The target is a bacterial HicA family toxin, the toxic half of a toxin-antitoxin addiction module. Its binding site covers a helix bearing both basic and hydrophobic side chains, a neighboring strand and several loops.

Target sequence: MSKPRSMTPRKLLRLLVGAGFVVQRQKGSHTILKHPESGRYVVVPMHPRDLPKGTLHDILKNAGLNKH

Starting antibody Fv: VH: QVQLVQSGAEVKKPGSSVKVSCKASGYTFALSDSSWVRQAPGQGLEYLGIIDLNGGETNYNEKFKGRVTITADKSTSTAYMELSSLRSEDTAVYYCAREIFIPYEKGPGLDVWGQGTMVTVSS VL: DVVMTQSPLSLPVTLGQPASISCRSSQSLLNEYGVTFFYWFQQRPGQSPRRLIYKVSNRDSGVPDRFSGSGSGTDFTLKISRVEAEDVGVYYCMQLQDDYATFGQGTKLEIK

Predicted structure:
């Protein structure tokens, strides 16, 4: 009975900023973040709906936030 | 420079509604949120809910489900919290705050607060 | 709901002495990504709450370094190494694990 993971861009931004990512800028409908220690760089599409599962997974992977 | 300015104090009768406004400045309102917290006299802080301004999604404290409505007007950078069916125990200072902010700030979690709006519910 | 329990609720302290406030959550605040959304707020008399500490141990700008936060899992502590008169007020812990904040009951710090 595991729920599919879903996350809005706001929830993802909250997680990324909580994990130490710093918002660099807004570019169109995208928010760009960088982690100052790791140098990792992620781009979050700011659509009003839950992110597609594949997109969410790719952003989390690029952020180094894969589930253990 | 980042600021949340709330509407003035209100005196209400039981059974009525109140709508408190919260005007934001100094940050990108449309990509942020509006969180609401209240404090009864001499009591602690109680979370009411949030609106995510990116998509308009809300999440409310179950204690207030059905009585709290949080809305926003992006064109005026203003959020609103409406509490209906008021009771004397709803007498409190109501605060707006933000959870997530753009541009580069410290981590999420209610870093900027409004000045508070006293709502008094009395017969 | 995640219940946050503070101890003590009343904390009289002699000026210049240390103070310690404990906060315990009803469940672990370490999420599946290794992030903990735990915070300390200060409310001076007649003022709005002010965030002191975010992410367990990080001081906000302008917060004196005599304030420190620590802890993990379910047990968290705010310490003030030397209490000053300006520190009078109520201190709240808060968690934000599930898009929904809950606060501790508050600890009223007074100079005795």

Numbering runs sequentially along each chain. Binder residues are marked VH or VL, and all others belong to the target. Every structure and effect on binding here is computed, and none has been tested experimentally.

## VH position 55

VH Gly55, in CDR-H2, grazes the target's Pro48. If the substitution glycine 55 to serine were made, would binding suffer?

No, predicted binding improves, and this variant becomes the current lead. Serine also only grazes Pro48, and VH Glu99 loses its salt bridge to Arg10, so the contacts do not explain the gain.

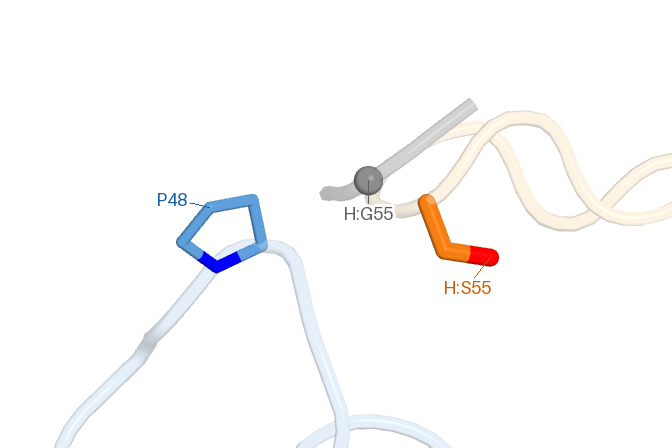
VH glycine 55 to serine beside Pro48, with the old residue gray, the new one orange and the target's residues blue. In every panel, a dashed line is a polar contact in that particular model; the text counts only contacts that most of the models share.

## VL position 31

VL Asn31, in CDR-L1, lightly touches the target's Leu15. Following asparagine 31 to valine, how does the binder compare with the current lead?

It is predicted to bind far worse and is dropped. The variant has no reliable bound pose. Asparagine's polar amide may support the loop's shape in a way that branched, nonpolar valine cannot.

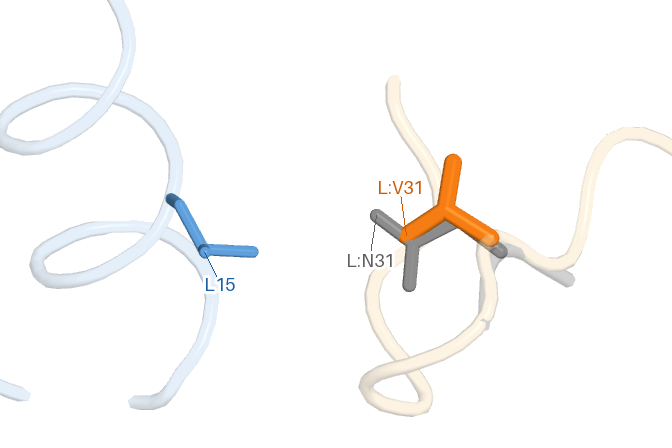
VL asparagine 31 to valine, beside the target's Leu15.

## VH position 29

VH Phe29, in CDR-H1, has no consistent target contact. Does phenylalanine 29 to serine give better affinity than the current lead has?

No, predicted affinity is about equal, so phenylalanine stays. Serine brushes Gln26, while packing shifts from VH Leu31 and VH Ile102 to their neighbors. The ring seems to matter little for binding.

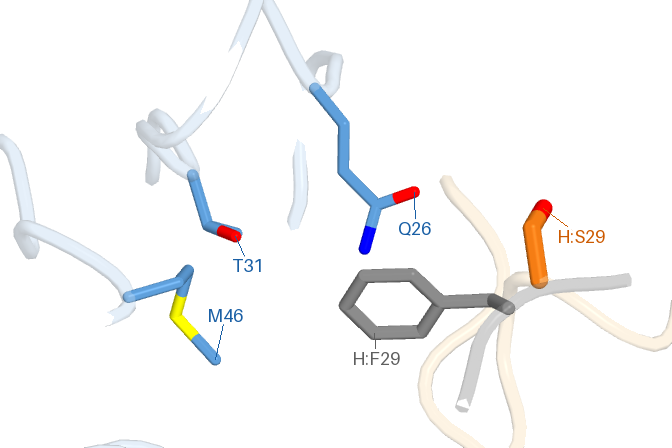
VH phenylalanine 29 to serine, with the target's Gln26, Thr31 and Met46.

## VH position 101

VH Phe101, in CDR-H3, rests against Leu13, Arg14 and Val17 on the target helix. Does phenylalanine 101 to tyrosine damage the interface?

Yes, predicted binding suffers greatly, and the lead is unchanged. No dependable pose emerges. Burying a hydroxyl may be costly in this particular lead, but there are no contacts to confirm that.

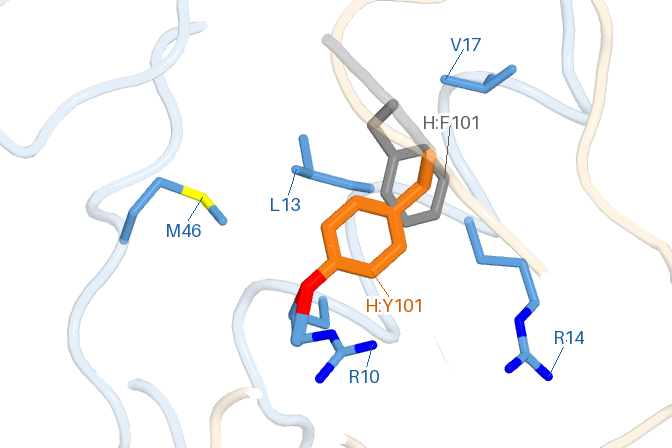
VH phenylalanine 101 to tyrosine, with the target's Arg10, Leu13, Arg14, Val17 and Met46.

## VH position 99

VH Glu99, in CDR-H3, lies against the target's Arg14 and forms a salt bridge with it. Would binding suffer with glutamate 99 to lysine?

Yes, modeled binding falls sharply, so glutamate is kept. The variant cannot be placed confidently on the target. Reversing the charge probably turns attraction to this basic helix into repulsion.

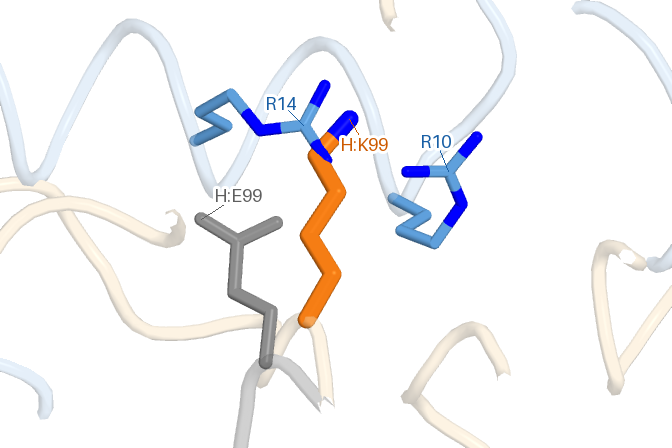
VH glutamate 99 to lysine, overlaid on the earlier design's pose, with the target's Arg10 and Arg14.

## VH position 31

VH Leu31, in CDR-H1, contacts the target's Met46. After leucine 31 to proline, how does binding compare with the current lead's?

It is predicted to be better, and proline is carried forward. Proline keeps Met46 and adds Arg10 and Leu13, although VH Glu99 and VH Ile102 lose some packing. Its compact ring may fit closer to the helix while stiffening the loop.

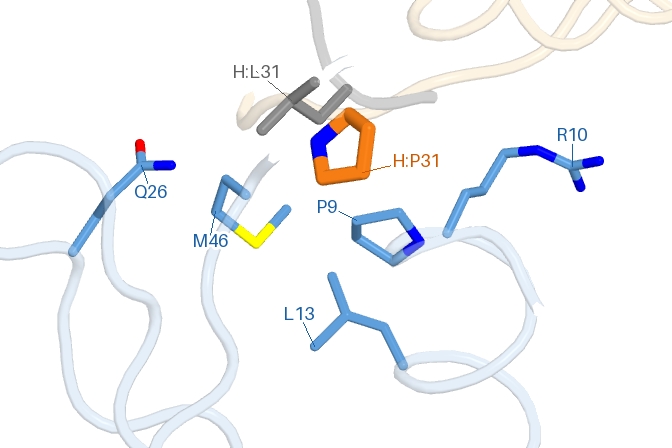
VH leucine 31 to proline, with the target's Pro9, Arg10, Leu13, Gln26 and Met46.

## VH position 104

VH Tyr104, in CDR-H3, shares a backbone hydrogen bond with the target's Val23. It also packs against Gln24 and bonds to that residue's backbone. Does tyrosine 104 to glycine raise affinity?

Yes, computed affinity is better, making this the current lead. Glycine preserves the Val23 bond. VH Pro103 now meets Gln24 and VH Pro108 meets Arg14 and Val17, while VH Asn54 loses its bond to His47. Glycine's small size and flexibility probably let the loop settle against strand and helix.

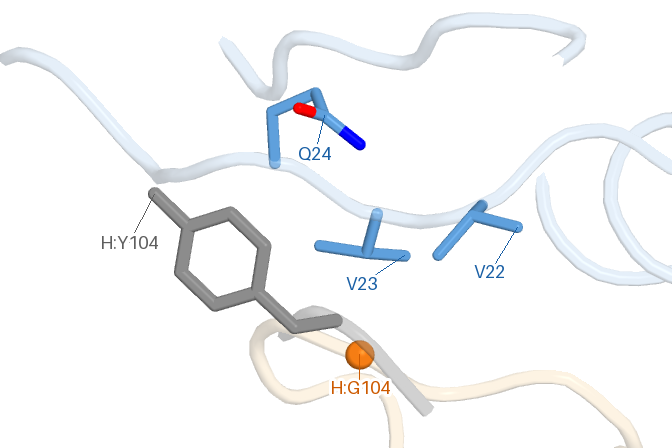
VH tyrosine 104 to glycine, with the target's Val22, Val23 and Gln24.

## VL position 99

VL Asp99, in CDR-L3, forms salt bridges with the target's Arg10, Lys11 and Arg14. Can you tell whether aspartate 99 to proline harms the interface?

Binding is expected to suffer, so aspartate remains. Proline makes no lasting target contact, and losing the negative charge beside this basic cluster is the likely cost.

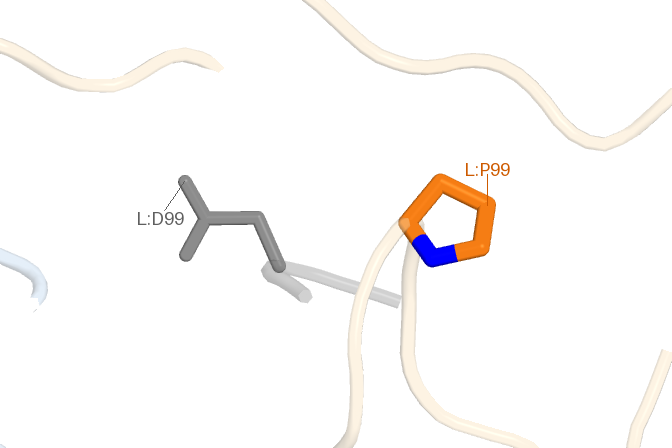
VL aspartate 99 to proline, with the old binder overlaid on the new pose and no target residue near enough to draw.

## VH position 33 and VL position 32

VH Asp33, in CDR-H1, forms salt bridges with the target's Arg10 and Arg14. VL Glu32, in CDR-L1, does so with Arg5 and Lys67 and shares a backbone bond with His68. If VH aspartate 33 to alanine and VL glutamate 32 to tyrosine were made together, would binding suffer?

No, predicted binding improves, and both enter the lead. Alanine retains packing against Arg10, while tyrosine lies along Ser2, Lys3 and Pro4. VH Phe101 gains Arg10 and Val23, and VH Ser55 settles against Pro48. Added packing may outweigh the lost salt bridges, but neither substitution can be credited alone.

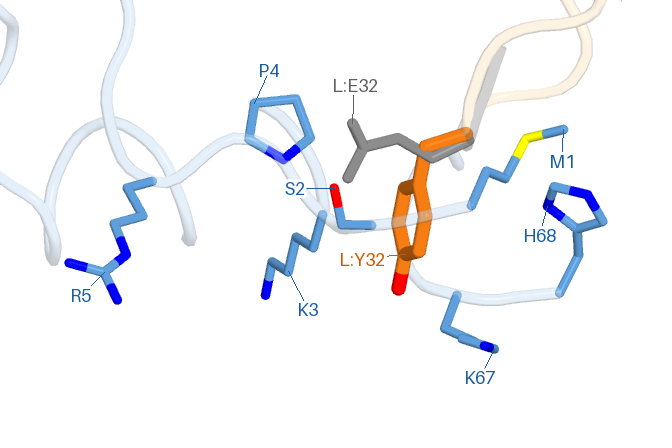
VL glutamate 32 to tyrosine, with the target's Met1 through Arg5, Lys67 and His68.

## VL position 33

VL Tyr33, in CDR-L1, covers the target's Pro4, Leu15, Leu60 and Leu65. Following tyrosine 33 to arginine, how does the binder compare with the current lead?

It binds far worse in the model and is set aside. Arginine reaches Leu15 and Leu65, bonding to the latter's backbone, but misses Pro4 and Leu60. VL Tyr32 also loses Ser2 and Lys3. This hydrophobic patch probably suits a broad ring better than a flexible, charged chain.

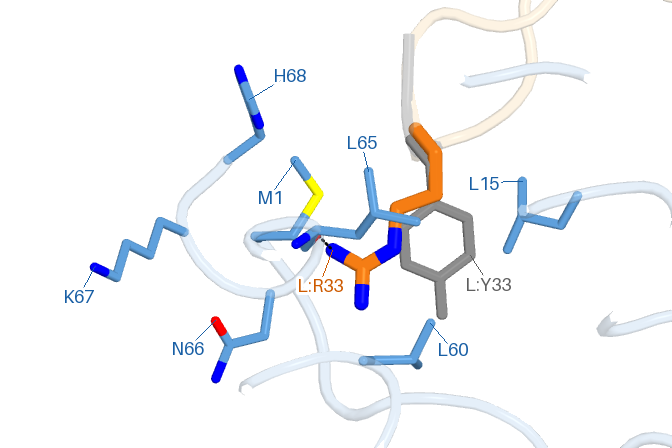
VL tyrosine 33 to arginine, with target residues including Leu15, Leu60 and Leu65.

## VL position 30

VL Leu30, in CDR-L1, leans on the target's Met1. Does leucine 30 to glutamate improve affinity?

No, expected affinity is about the same, and leucine stays. Glutamate only skims Met1, suggesting that packing at the very tip of the target chain is worth little.

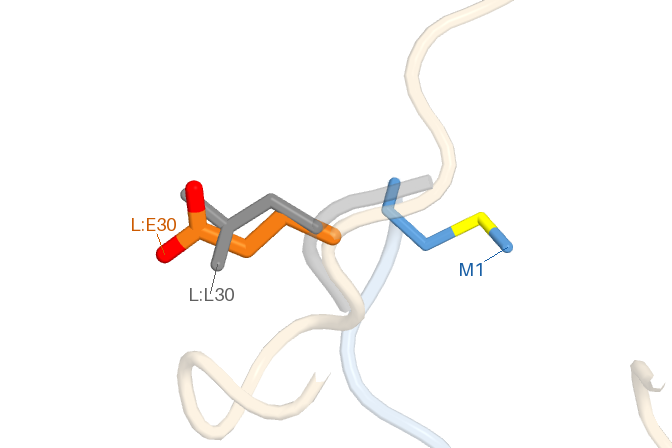
VL leucine 30 to glutamate, beside the target's Met1.

## VL position 96

VL Leu96, in CDR-L3, sits against the target's Arg14. Would leucine 96 to phenylalanine damage the interface?

No, binding is predicted to hold, though the lead is not replaced. Phenylalanine keeps the packing, and both its backbone and VL Tyr39 gain hydrogen bonds to Arg14. VL Asp99 loses its salt bridge to that arginine, so gains and losses may cancel.

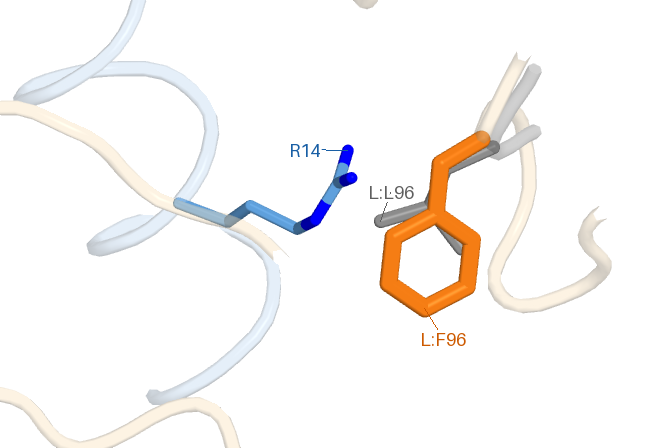
VL leucine 96 to phenylalanine, beside the target's Arg14.

## VH position 101 with glutamate

VH Phe101 now touches the target's Arg10, Leu13, Arg14, Val17 and Val23, and its backbone bonds to Gln26. Would binding suffer with phenylalanine 101 to glutamate?

Yes, predicted binding is far poorer, and phenylalanine is retained. Glutamate holds no stable contact, and nearby CDR-H3 packing against Val23 and Gln24 disappears. Despite the adjacent arginines, this spot appears to need a ring's nonpolar surface more than a negative charge.

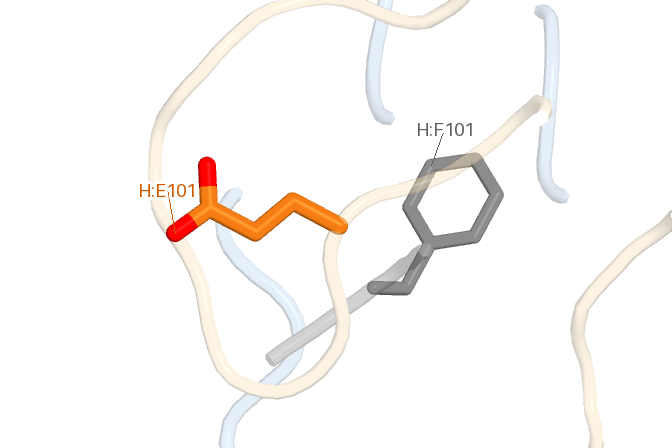
VH phenylalanine 101 to glutamate, with the old binder overlaid on the new pose and no target residue near enough to draw.

## VH position 57

VH Glu57, in CDR-H2, forms a salt bridge with the target's Lys11 but lies near the similarly charged Asp50. After glutamate 57 to tryptophan, how does the binder compare with the current lead?

It is predicted to bind worse, so glutamate stays. Tryptophan merely brushes Arg10, and contacts elsewhere with Gly18 and Val22 are lost. The salt bridge seems to outweigh any repulsion, and the bulky ring may also shift the binder.

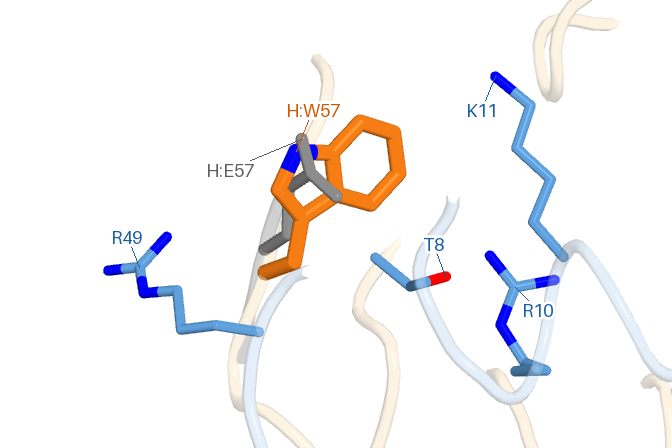
VH glutamate 57 to tryptophan, with the target's Thr8, Arg10, Lys11 and Arg49.

## VH position 29 with valine

VH Phe29 now grazes the target's Gln26. Does phenylalanine 29 to valine give better affinity?

No, modeled affinity is about equal, and the lead stands. Valine likewise grazes Gln26, with some packing gained and some lost elsewhere. As with serine, the position seems too peripheral to matter much.

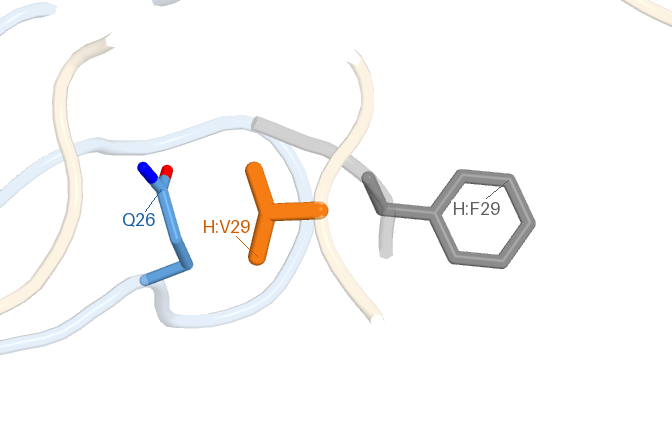
VH phenylalanine 29 to valine, beside the target's Gln26.

## VH position 104 and VL position 35

VH Gly104 bonds to the backbone of the target's Val23, while VL Val35, in CDR-L1, fits against Leu15, Gly18 and Ala19. Do VH glycine 104 to alanine and VL valine 35 to isoleucine together damage the interface?

Yes, binding is expected to suffer, and neither is kept. Alanine loses the backbone bond and only skims Val22 and Val23, while isoleucine loses Leu15. Altered loop geometry or crowding at the helix could be responsible, but the two effects cannot be separated.

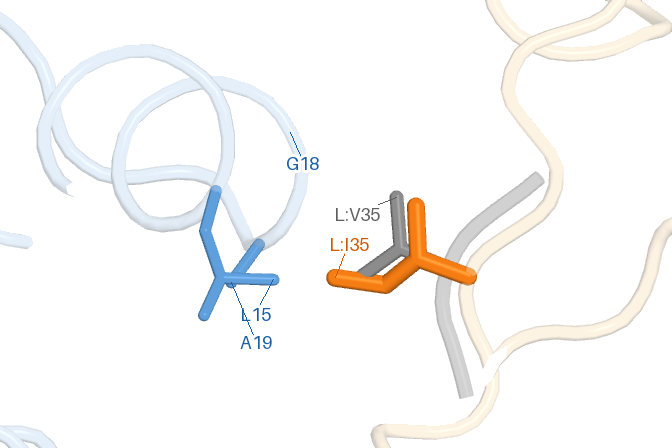
VL valine 35 to isoleucine, with the target's Leu15, Gly18 and Ala19.

## VH position 33

VH Ala33 rests against the target's Arg10. If alanine 33 to glycine were made, would binding suffer?

No, predicted binding holds steady, and the lead keeps alanine. Glycine scarcely reaches Arg10, while VL Tyr33 picks up Met7. The methyl group appears to contribute little.

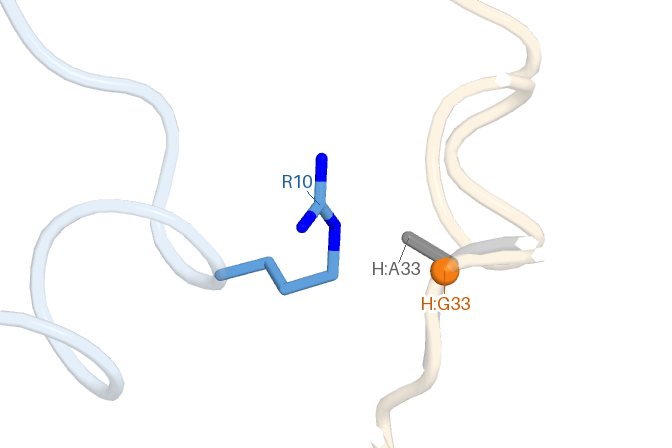
VH alanine 33 to glycine, beside the target's Arg10.

## VH position 101 with tyrosine

VH Phe101 still spans the target's Arg10, Leu13, Arg14, Val17 and Val23. Following phenylalanine 101 to tyrosine in the current lead, how does binding compare?

It is predicted to be comparable, and phenylalanine stays. Tyrosine reproduces the packing and the backbone bond to Gln26. The same substitution fares far worse in the earlier lead, so the intervening changes may make room for the hydroxyl. A substitution's effect can depend on the sequence around it.

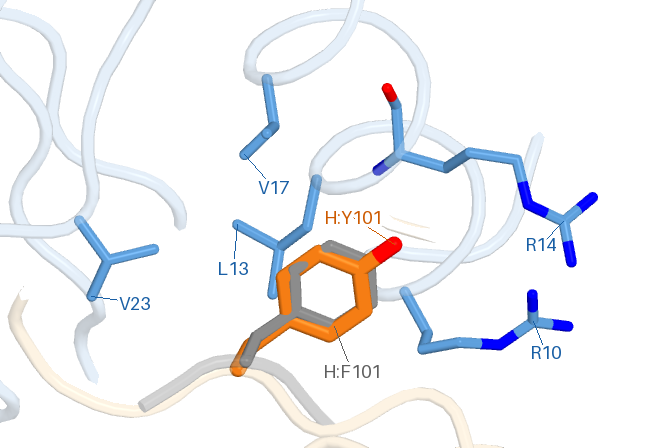
VH phenylalanine 101 to tyrosine, with the target's Arg10, Leu13, Arg14, Val17 and Val23.

## What the predictions favor

The best design overall: VH: QVQLVQSGAEVKKPGSSVKVSCKASGYTFAPSASSWVRQAPGQGLEYLGIIDLNSGETNYNEKFKGRVTITADKSTSTAYMELSSLRSEDTAVYYCAREIFIPGEKGPGLDVWGQGTMVTVSS VL: DVVMTQSPLSLPVTLGQPASISCRSSQSLLNYYGVTFFYWFQQRPGQSPRRLIYKVSNRDSGVPDRFSGSGSGTDFTLKISRVEAEDVGVYYCMQLQDDYATFGQGTKLEIK

It combines VH leucine 31 to proline, VH aspartate 33 to alanine, VH glycine 55 to serine, VH tyrosine 104 to glycine and VL glutamate 32 to tyrosine. It is predicted to bind far better than the start, with a confidently modeled interface.

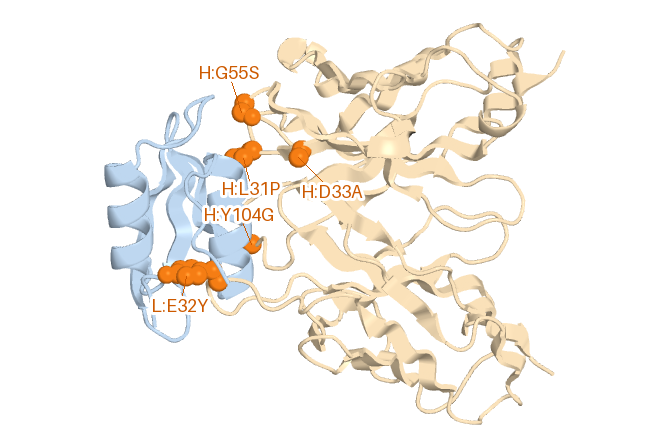
The final complex, with the target pale blue, the binder pale orange and side chains that differ from the start as orange spheres.

The predictions favor acidic side chains at VH 57, VH 99 and VL 99, facing the target's Arg10, Lys11 and Arg14. They favor aromatic rings on the hydrophobic patches: VH 101 against Leu13, Val17 and Val23, and VL 33 against Pro4, Leu15, Leu60 and Leu65.

Around these anchors, they prefer proline at VH 31, serine at VH 55, asparagine at VL 31 and glycine at VH 104, whose backbone pairs with the target strand. A small residue at VH 33 is favored in combination with tyrosine at VL 32. VH 29, VL 30 and VL 96 tolerate the substitutions tried.

The changes to avoid, by these predictions, are removing or reversing the anchoring acids, putting charged residues in place of the aromatic anchors, placing valine at VL 31, and enlarging VH 104 and VL 35 together.